Student: The target is a bacterial helix-turn-helix domain protein: MGDVLIPLGQRIRDLRIARGWRQIDLAEHSGVHEVHLSLLERGKHEVGVQRLKDIVTALDSSLSEILKGL

The starting binder is a nanobody of 119 residues: DVQLVESGGGLVQAGGSLRLSCAASGFSVGDSYMYWGRQAPGKGREWVSGITPSLGLTAYAKSVKGRFTISRDNAKNTLYLQMNNLKPEDTALYYCARMDAETEEFDYWGQGTQVTVSS

Predicted complex (target, then binder):
């Protein structure tokens, strides 16, 4: 796994926590299954660009913001 | 001992601005997940905004995005909420909170500061 996946996953987890959401809440708002979110947050799995956009949009963020400096 | 003390609330006319402060002691705001919430009379608690440790990524409730800005000053160990273009529906008790990343539960919050927006 690439080193970009760990900091990306941590940022997604950070934003979810900042909103007071559980992973199931993010799953419901993003349309992405909780298992995929858990793997993504831990840097264990890649996701496609559209799925990533759905996740960060649910977190009221953007691809450009979440990927900054990566 | 962890303590969070909010200030800066008050009565303001619609369209006005207020800046809330949350003075923290017993921990560093820059290393913590920090959060603003509010509770209007007769309503449940509502998440308003959060800021992440280190990078300071921010998130906002839809109802306040574009009008409110969360920030922090690590040297003063203080969290802020700049509230612009205030509306009567923003009337609430505003409180800051810290979330424990391990448990994903809020472990400390302040007493709150009242914001009242008249039309």
């Amino acid at each position: 796994m690439g080193d970009v996946l760990i900091p990306l996953g941590q940022r997604i987890r950070d934003l979810r926590i900042a909103r007071g959401w559980r992973q199931i809440d993010l799953a419901e708002h993003s349309g992405v299954h909780e298992v995929h979110l858990s793997l993504l947050e831990r840097g264990k799995h890649e996701v496609g660009v559209q799925r990533l956009k759905d996740i960060v949009t649910a977190l009221d963020s953007s691809l450009s913001e979440i990927l900054k400096g990566l | 001992d962890v303590q969070l003390v909010e200030s800066g609330g008050g009565l303001v006319q619609a369209g006005g601005s207020l800046r809330l402060s949350c003075a923290a002691s017993g921990f560093s705001v820059g290393d913590s997940y920090m959060y603003w919430g509010r509770q209007a009379p007769g309503k449940g608690r509502e998440w308003v905004s959060g800021i992440t440790p280190s990078l300071g990524l921010t998130a906002y409730a839809k109802s306040v995005k574009g009008r409110f800005t969360i920030s922090r000053d690590n040297a003063k160990n203080t969290l802020y909420l700049q509230m612009n273009n205030l509306k009567p529906e923003d009337t609430a008790l505003y409180y800051c909170a810290r979330m424990d990343a391990e448990t994903e539960e809020f472990d400390y919050w302040g007493q709150g500061t009242q914001v009242t927006v008249s039309s």

How does it sit on the target?

Tutor: It has no reliable placement. All structures and outcomes here are computed, and none is confirmed by experiment. Mutations are always in the binder, whose binding loops are CDR1, CDR2 and CDR3, and numbering runs sequentially along each chain.

Student: Does changing glutamate 104 to aspartate gain or lose affinity compared with the start?

Tutor: It loses predicted affinity. This CDR3 side chain keeps its charge but gets shorter. Neither version has a dependable pose, so no particular contact can be blamed.

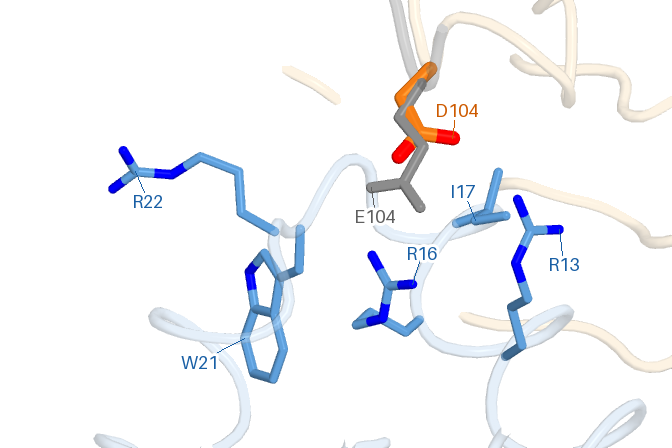
Glutamate 104 to aspartate, with the old side chain gray, the new one orange and target residues, including Arg13 and Arg16, blue. Here and below, any dashes link polar atoms that lie close in one sampled model; the text follows the consensus of the predictions, so the two can differ.

Student: Does combining tyrosine 35 to leucine, alanine 59 to glutamate and phenylalanine 106 to leucine help or hurt?

Tutor: It hurts predicted binding. CDR1 and CDR3 each lose an aromatic ring while CDR2 gains a charge, and their effects cannot be separated.

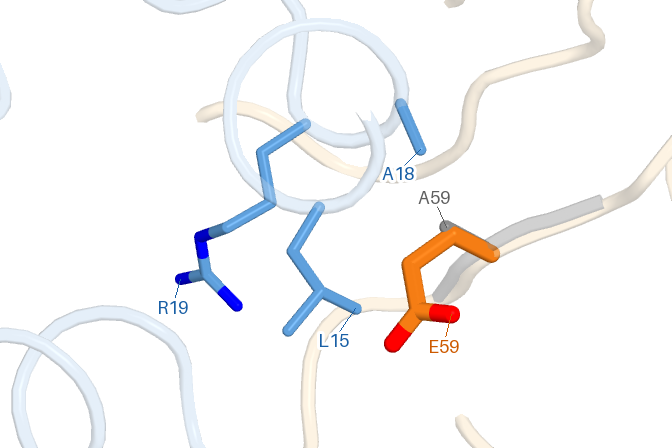
Alanine 59 to glutamate near target Leu15, Ala18 and Arg19, with the old binder laid onto the new pose.

Student: With leucine 57 to alanine, methionine 99 to phenylalanine and alanine 101 to serine, would binding suffer?

Tutor: Yes, it is expected to. CDR2 loses hydrophobic bulk, CDR3 gains a ring and a hydroxyl, and the placement stays uncertain.

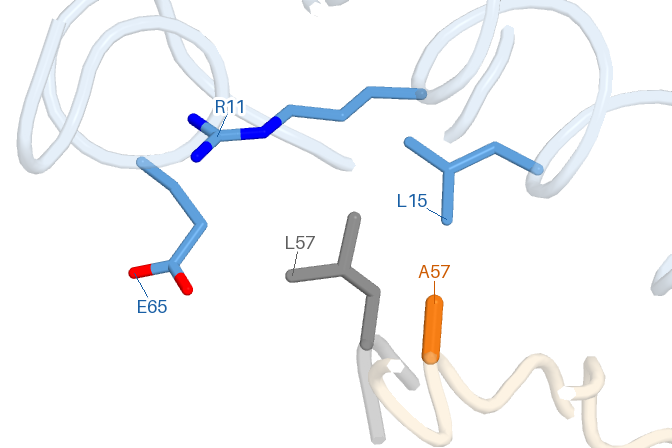
Leucine 57 to alanine, with target Arg11, Leu15 and Glu65.

Student: Does alanine 101 to serine alone gain or lose affinity?

Tutor: Neither; predicted affinity is about the same. That suggests the previous loss involves the mutation at 57 or 99. The start remains the running best.

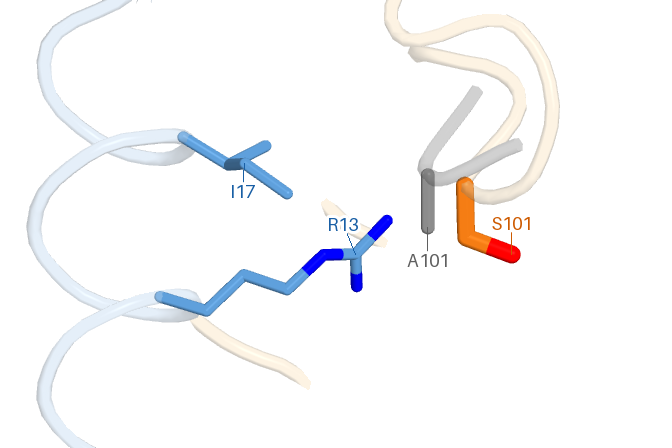
Alanine 101 to serine, with target Arg13 and Ile17.

Student: Do tyrosine 33 to isoleucine, alanine 59 to aspartate and alanine 101 to tryptophan together help or hurt?

Tutor: They hurt, by the prediction. All three loops change at once, with no trustworthy pose to show which matters.

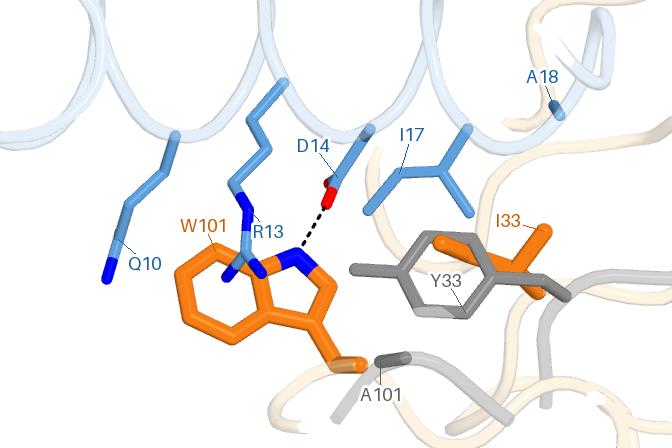
Tyrosine 33 to isoleucine and alanine 101 to tryptophan, with target Arg13, Asp14 and Ile17.

Student: Would binding suffer from aspartate 31 to serine?

Tutor: No, it is predicted to hold steady. This CDR1 charge seems to matter little in the starting design, and the mutation is not kept.

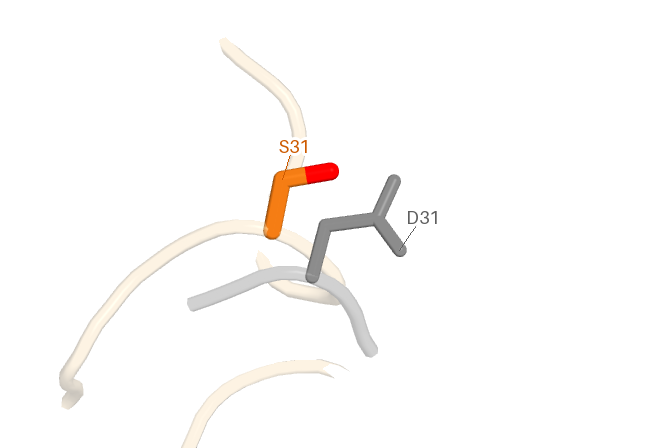
Aspartate 31 to serine, with no target residue near enough to draw.

Student: Does alanine 101 to tryptophan by itself gain or lose affinity?

Tutor: It loses computed affinity. Since serine is tolerated here, the position may need a small side chain, though no reliable contacts confirm that.

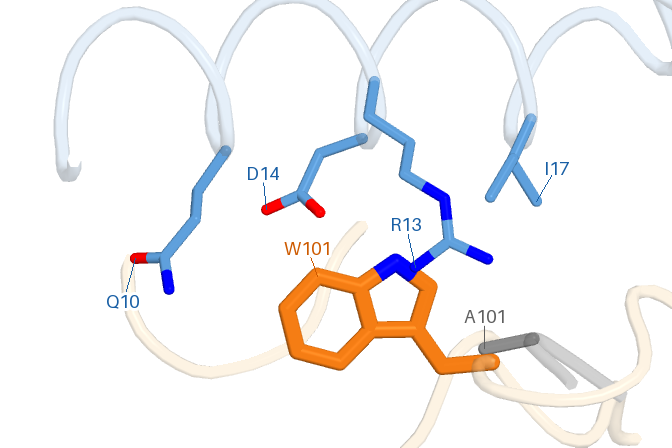
Alanine 101 to tryptophan, with target Gln10, Arg13, Asp14 and Ile17.

Student: Does tyrosine 33 to lysine with methionine 99 to aspartate help or hurt?

Tutor: It hurts modelled binding. Two largely hydrophobic side chains become charged and costlier to bury, but either could be responsible.

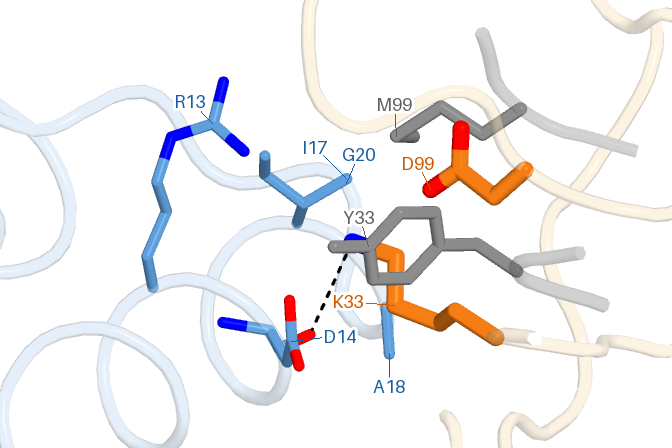
Tyrosine 33 to lysine and methionine 99 to aspartate, with target Arg13, Asp14 and Ile17.

Student: Would changing threonine 52 to histidine make binding suffer?

Tutor: Yes, predicted binding suffers. A ring may be too bulky for this CDR2 position, although the pose is too uncertain to show it.

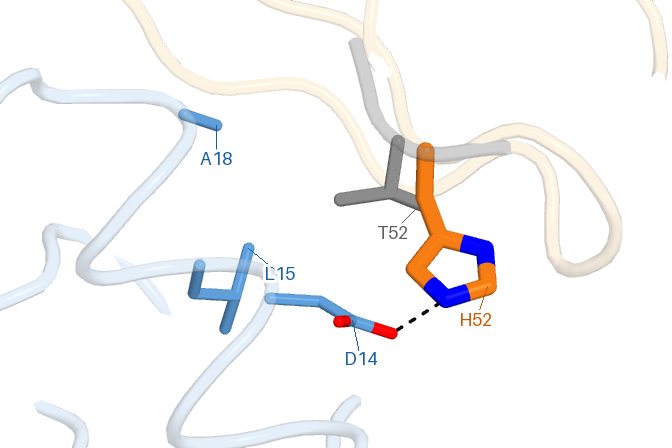
Threonine 52 to histidine, with target Asp14, Leu15 and Ala18.

Student: Does a design with tyrosine 33 to arginine and tyrosine 35 to lysine gain or lose affinity?

Tutor: It is predicted to lose affinity. Flexible, positive side chains replace two CDR1 rings, so perhaps at least one ring is useful.

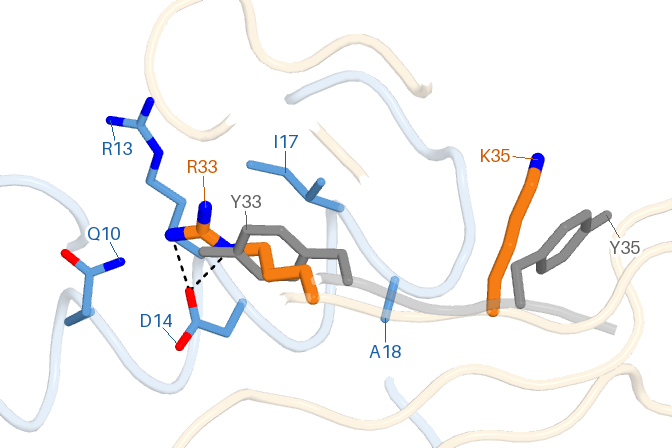
Tyrosine 33 to arginine and tyrosine 35 to lysine, with target Asp14, Ile17 and Ala18.

Student: Does threonine 58 to proline help or hurt?

Tutor: Neither, in the prediction. Proline restricts the backbone, which CDR2 appears to tolerate without benefit. The running best is still the start.

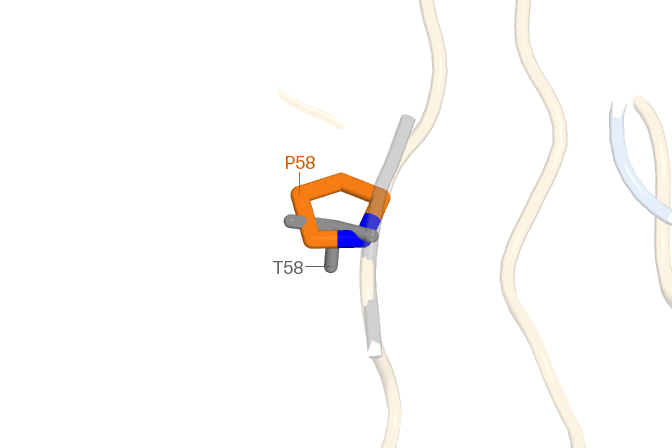
Threonine 58 to proline, with no target residue close enough to show.

Student: With threonine 52 to histidine, leucine 57 to valine and glutamate 104 to glutamine, would binding suffer?

Tutor: Yes, it is computed to weaken. His52 is unfavorable alone and may suffice to explain this. Without a settled pose, the roles of the smaller Val57 and uncharged Gln104 stay open.

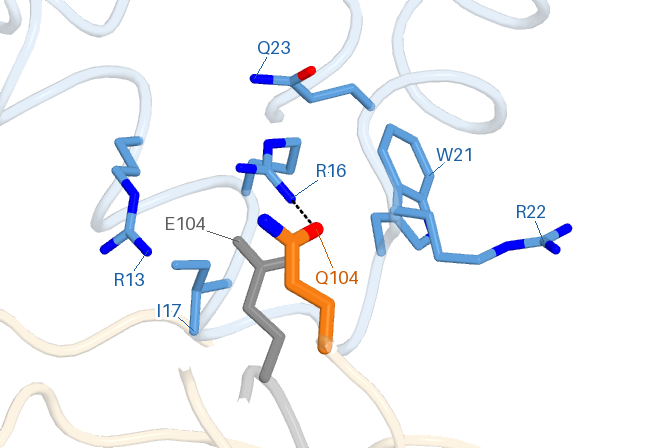
Glutamate 104 to glutamine, with target Arg13, Arg16 and Ile17.

Student: Does combining tyrosine 35 to histidine, leucine 55 to glutamate and glutamate 102 to aspartate gain or lose affinity?

Tutor: It gains predicted affinity and becomes the running best, with all three mutations carried forward. The binder now has a definite pose against a target helix. Its His35 rests against target Ala18, its Glu55 forms a salt bridge with target Arg11, and its Asp102 makes no lasting contact. The new charge pair is a plausible cause, but it is not tested alone.

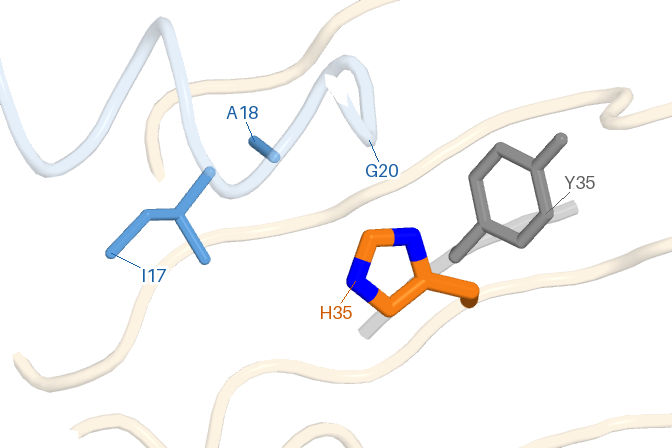
Tyrosine 35 to histidine, with target Ile17, Ala18 and Gly20.

Student: On that running best, does glutamate 55 to arginine help or hurt?

Tutor: It hurts predicted binding. The salt bridge to target Arg11 goes, and the pose becomes uncertain again. A positive side chain probably repels that arginine, so Glu55 stays.

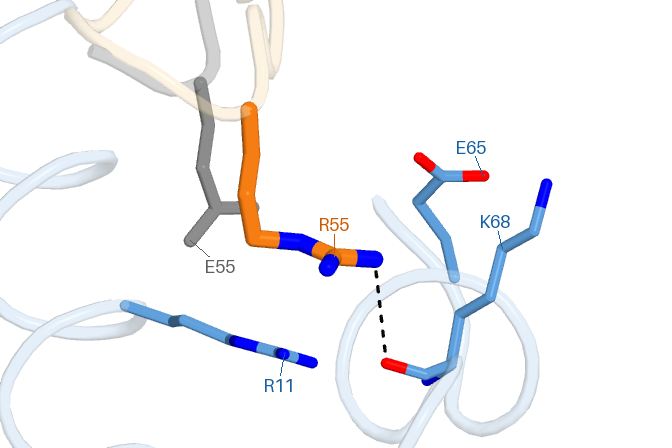
Glutamate 55 to arginine, with target Arg11, Glu65 and Lys68.

Student: Would binding suffer from tyrosine 33 to lysine?

Tutor: Yes, and the predicted loss is large. The binder's Tyr33 hydrogen-bonds to target Asp14 and lies against both that residue and target Ile17. With lysine, no clear pose survives. Lysine could in principle pair with an aspartate, but that apparently cannot replace the broad packing face of a ring.

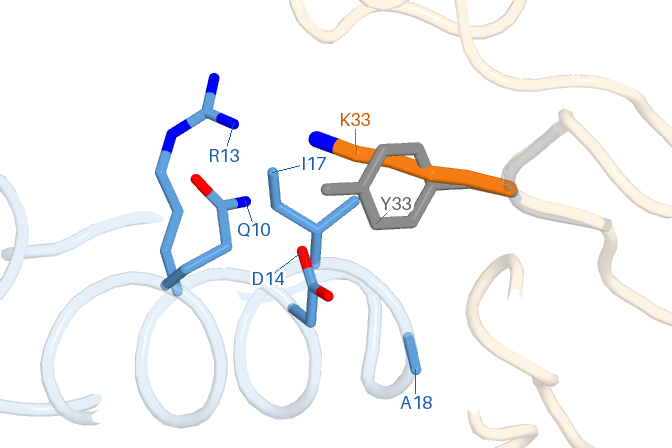
Tyrosine 33 to lysine near target Arg13, Asp14 and Ile17, with the variant laid onto the earlier design's pose.

Student: Does threonine 52 to asparagine gain or lose affinity?

Tutor: It loses modelled affinity. The binder's Thr52 sits against target Asp14, whereas the asparagine design cannot be placed reliably. As with histidine, a side chain that reaches farther may not fit.

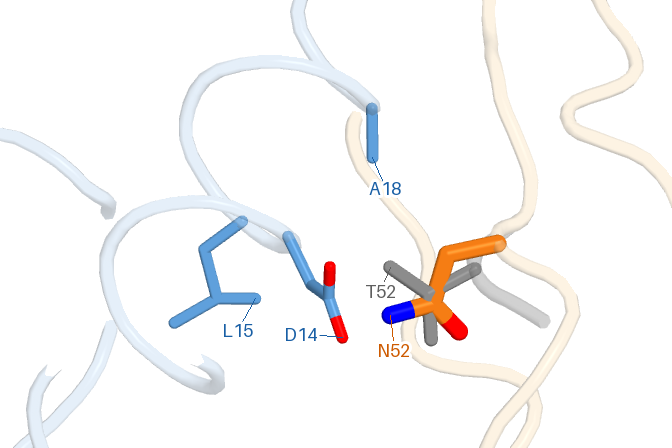
Threonine 52 to asparagine, with target Asp14, Leu15 and Ala18.

Student: Does histidine 35 to tyrosine with serine 54 to arginine help or hurt?

Tutor: It helps in the prediction, and both join the running best. Where His35 meets only target Ala18, the restored Tyr35 packs against target Ile17 and Ala18 and hydrogen-bonds to the backbone of Ile17. The binder's Ser54 has no steady contact, and Arg54 only grazes target Gln10.

There are apparent costs. The binder's Trp47, Ala59 and Met99 lose their packing with target Ala18, Arg19 and Ile17 respectively, and its Glu55 comes near the similarly charged target Asp14. The contacts point toward tyrosine as the source of the gain, but neither mutation is isolated.

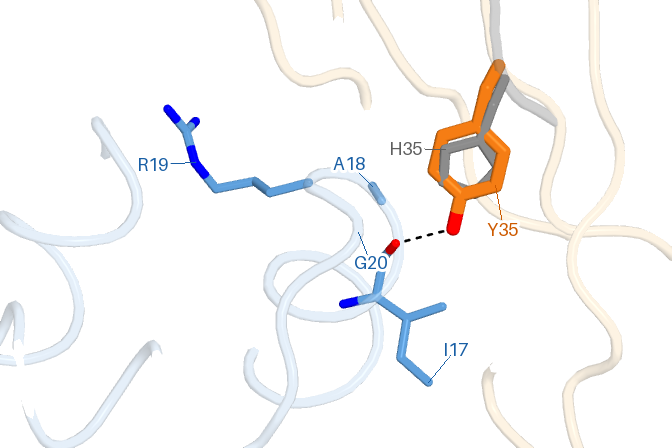
Histidine 35 to tyrosine, with target Ile17, Ala18, Arg19 and Gly20.

Student: Would changing threonine 52 to serine make binding suffer?

Tutor: No, predicted binding actually improves greatly, making this the running best. Serine lies against target Asp14 just as threonine does, and the binder's Ala59 regains its contact with target Arg19. Dropping a methyl group may let CDR2 settle closer, which fits the losses with the larger histidine and asparagine. Still, the contacts alone hardly explain so large a gain.

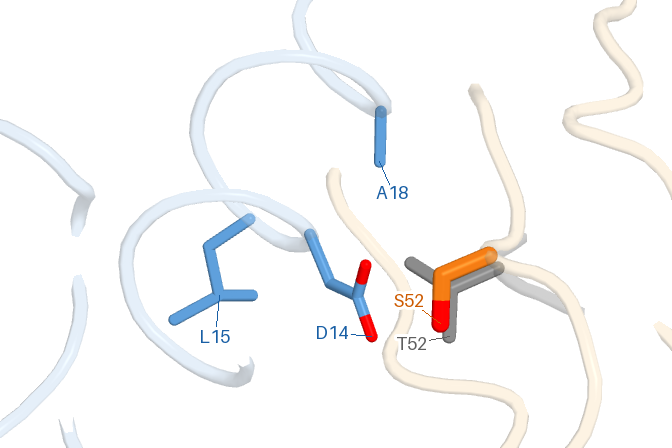
Threonine 52 to serine, with target Asp14, Leu15 and Ala18.

Student: Does tyrosine 33 to phenylalanine gain or lose affinity?

Tutor: Neither; predicted affinity is roughly conserved, and Tyr33 stays. Phenylalanine gives up tyrosine's hydrogen bonds to target Arg13 and Asp14 but keeps the packing against target Asp14 and Ile17. Given the lysine result, the ring seems to matter more than the hydroxyl. The binder's Glu55 also no longer sits close to target Asp14, which might offset the lost bonds.

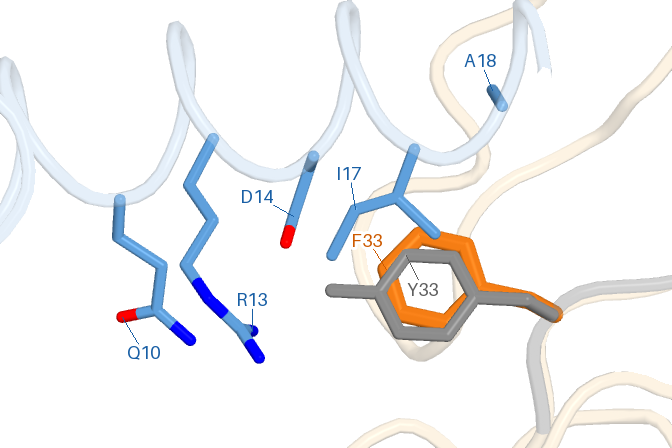
Tyrosine 33 to phenylalanine, with target Arg13, Asp14 and Ile17.

Student: Which design is best overall?

Tutor: It carries threonine 52 to serine, serine 54 to arginine, leucine 55 to glutamate and glutamate 102 to aspartate. Its interface is confidently modelled, and it is predicted to bind far better than the start: DVQLVESGGGLVQAGGSLRLSCAASGFSVGDSYMYWGRQAPGKGREWVSGISPREGLTAYAKSVKGRFTISRDNAKNTLYLQMNNLKPEDTALYYCARMDADTEEFDYWGQGTQVTVSS

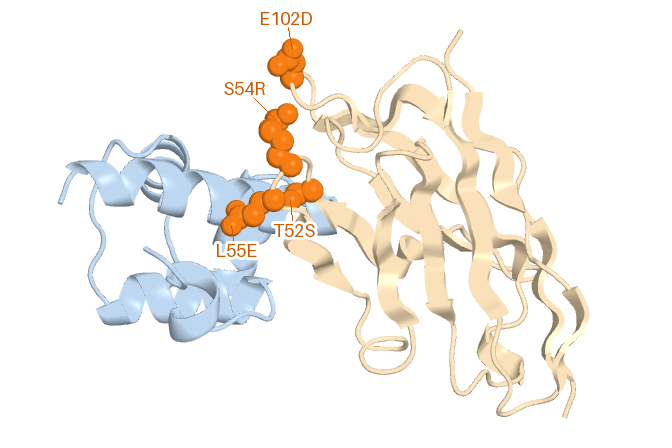
The whole final complex, with the target pale blue, the binder pale orange and the side chains that differ from the start as orange spheres.

Student: What does this target want from a binder?

Tutor: The predictions favor covering the target helix from Gln10 to Arg19, with rings at the center and complementary charges around them. The binder's Tyr33 and Tyr35 together cover target Asp14, Ile17 and Ala18, and phenylalanine serves about equally at 33. Binder position 52, also against target Asp14, does best with a small serine.

Acidic side chains suit the target's arginines: the binder's Glu55 pairs with target Arg11, and its Glu104 with target Arg13 and Arg16. The backbone of binder Ala101 also hydrogen-bonds to target Arg13.

Other contacts are modelled but never tested singly. The binder's Leu57 lies against target Arg11 and Leu15, its Ala59 and framework Trp47 meet target Ala18 and Arg19, and its framework Lys65 forms a salt bridge with target Asp60.

In the binder, the predictions favor avoiding lysine at 33, arginine at 55 and side chains larger than serine at 52. More tentatively, since those designs lack a clear pose, they also favor keeping 101 small and not shortening Glu104.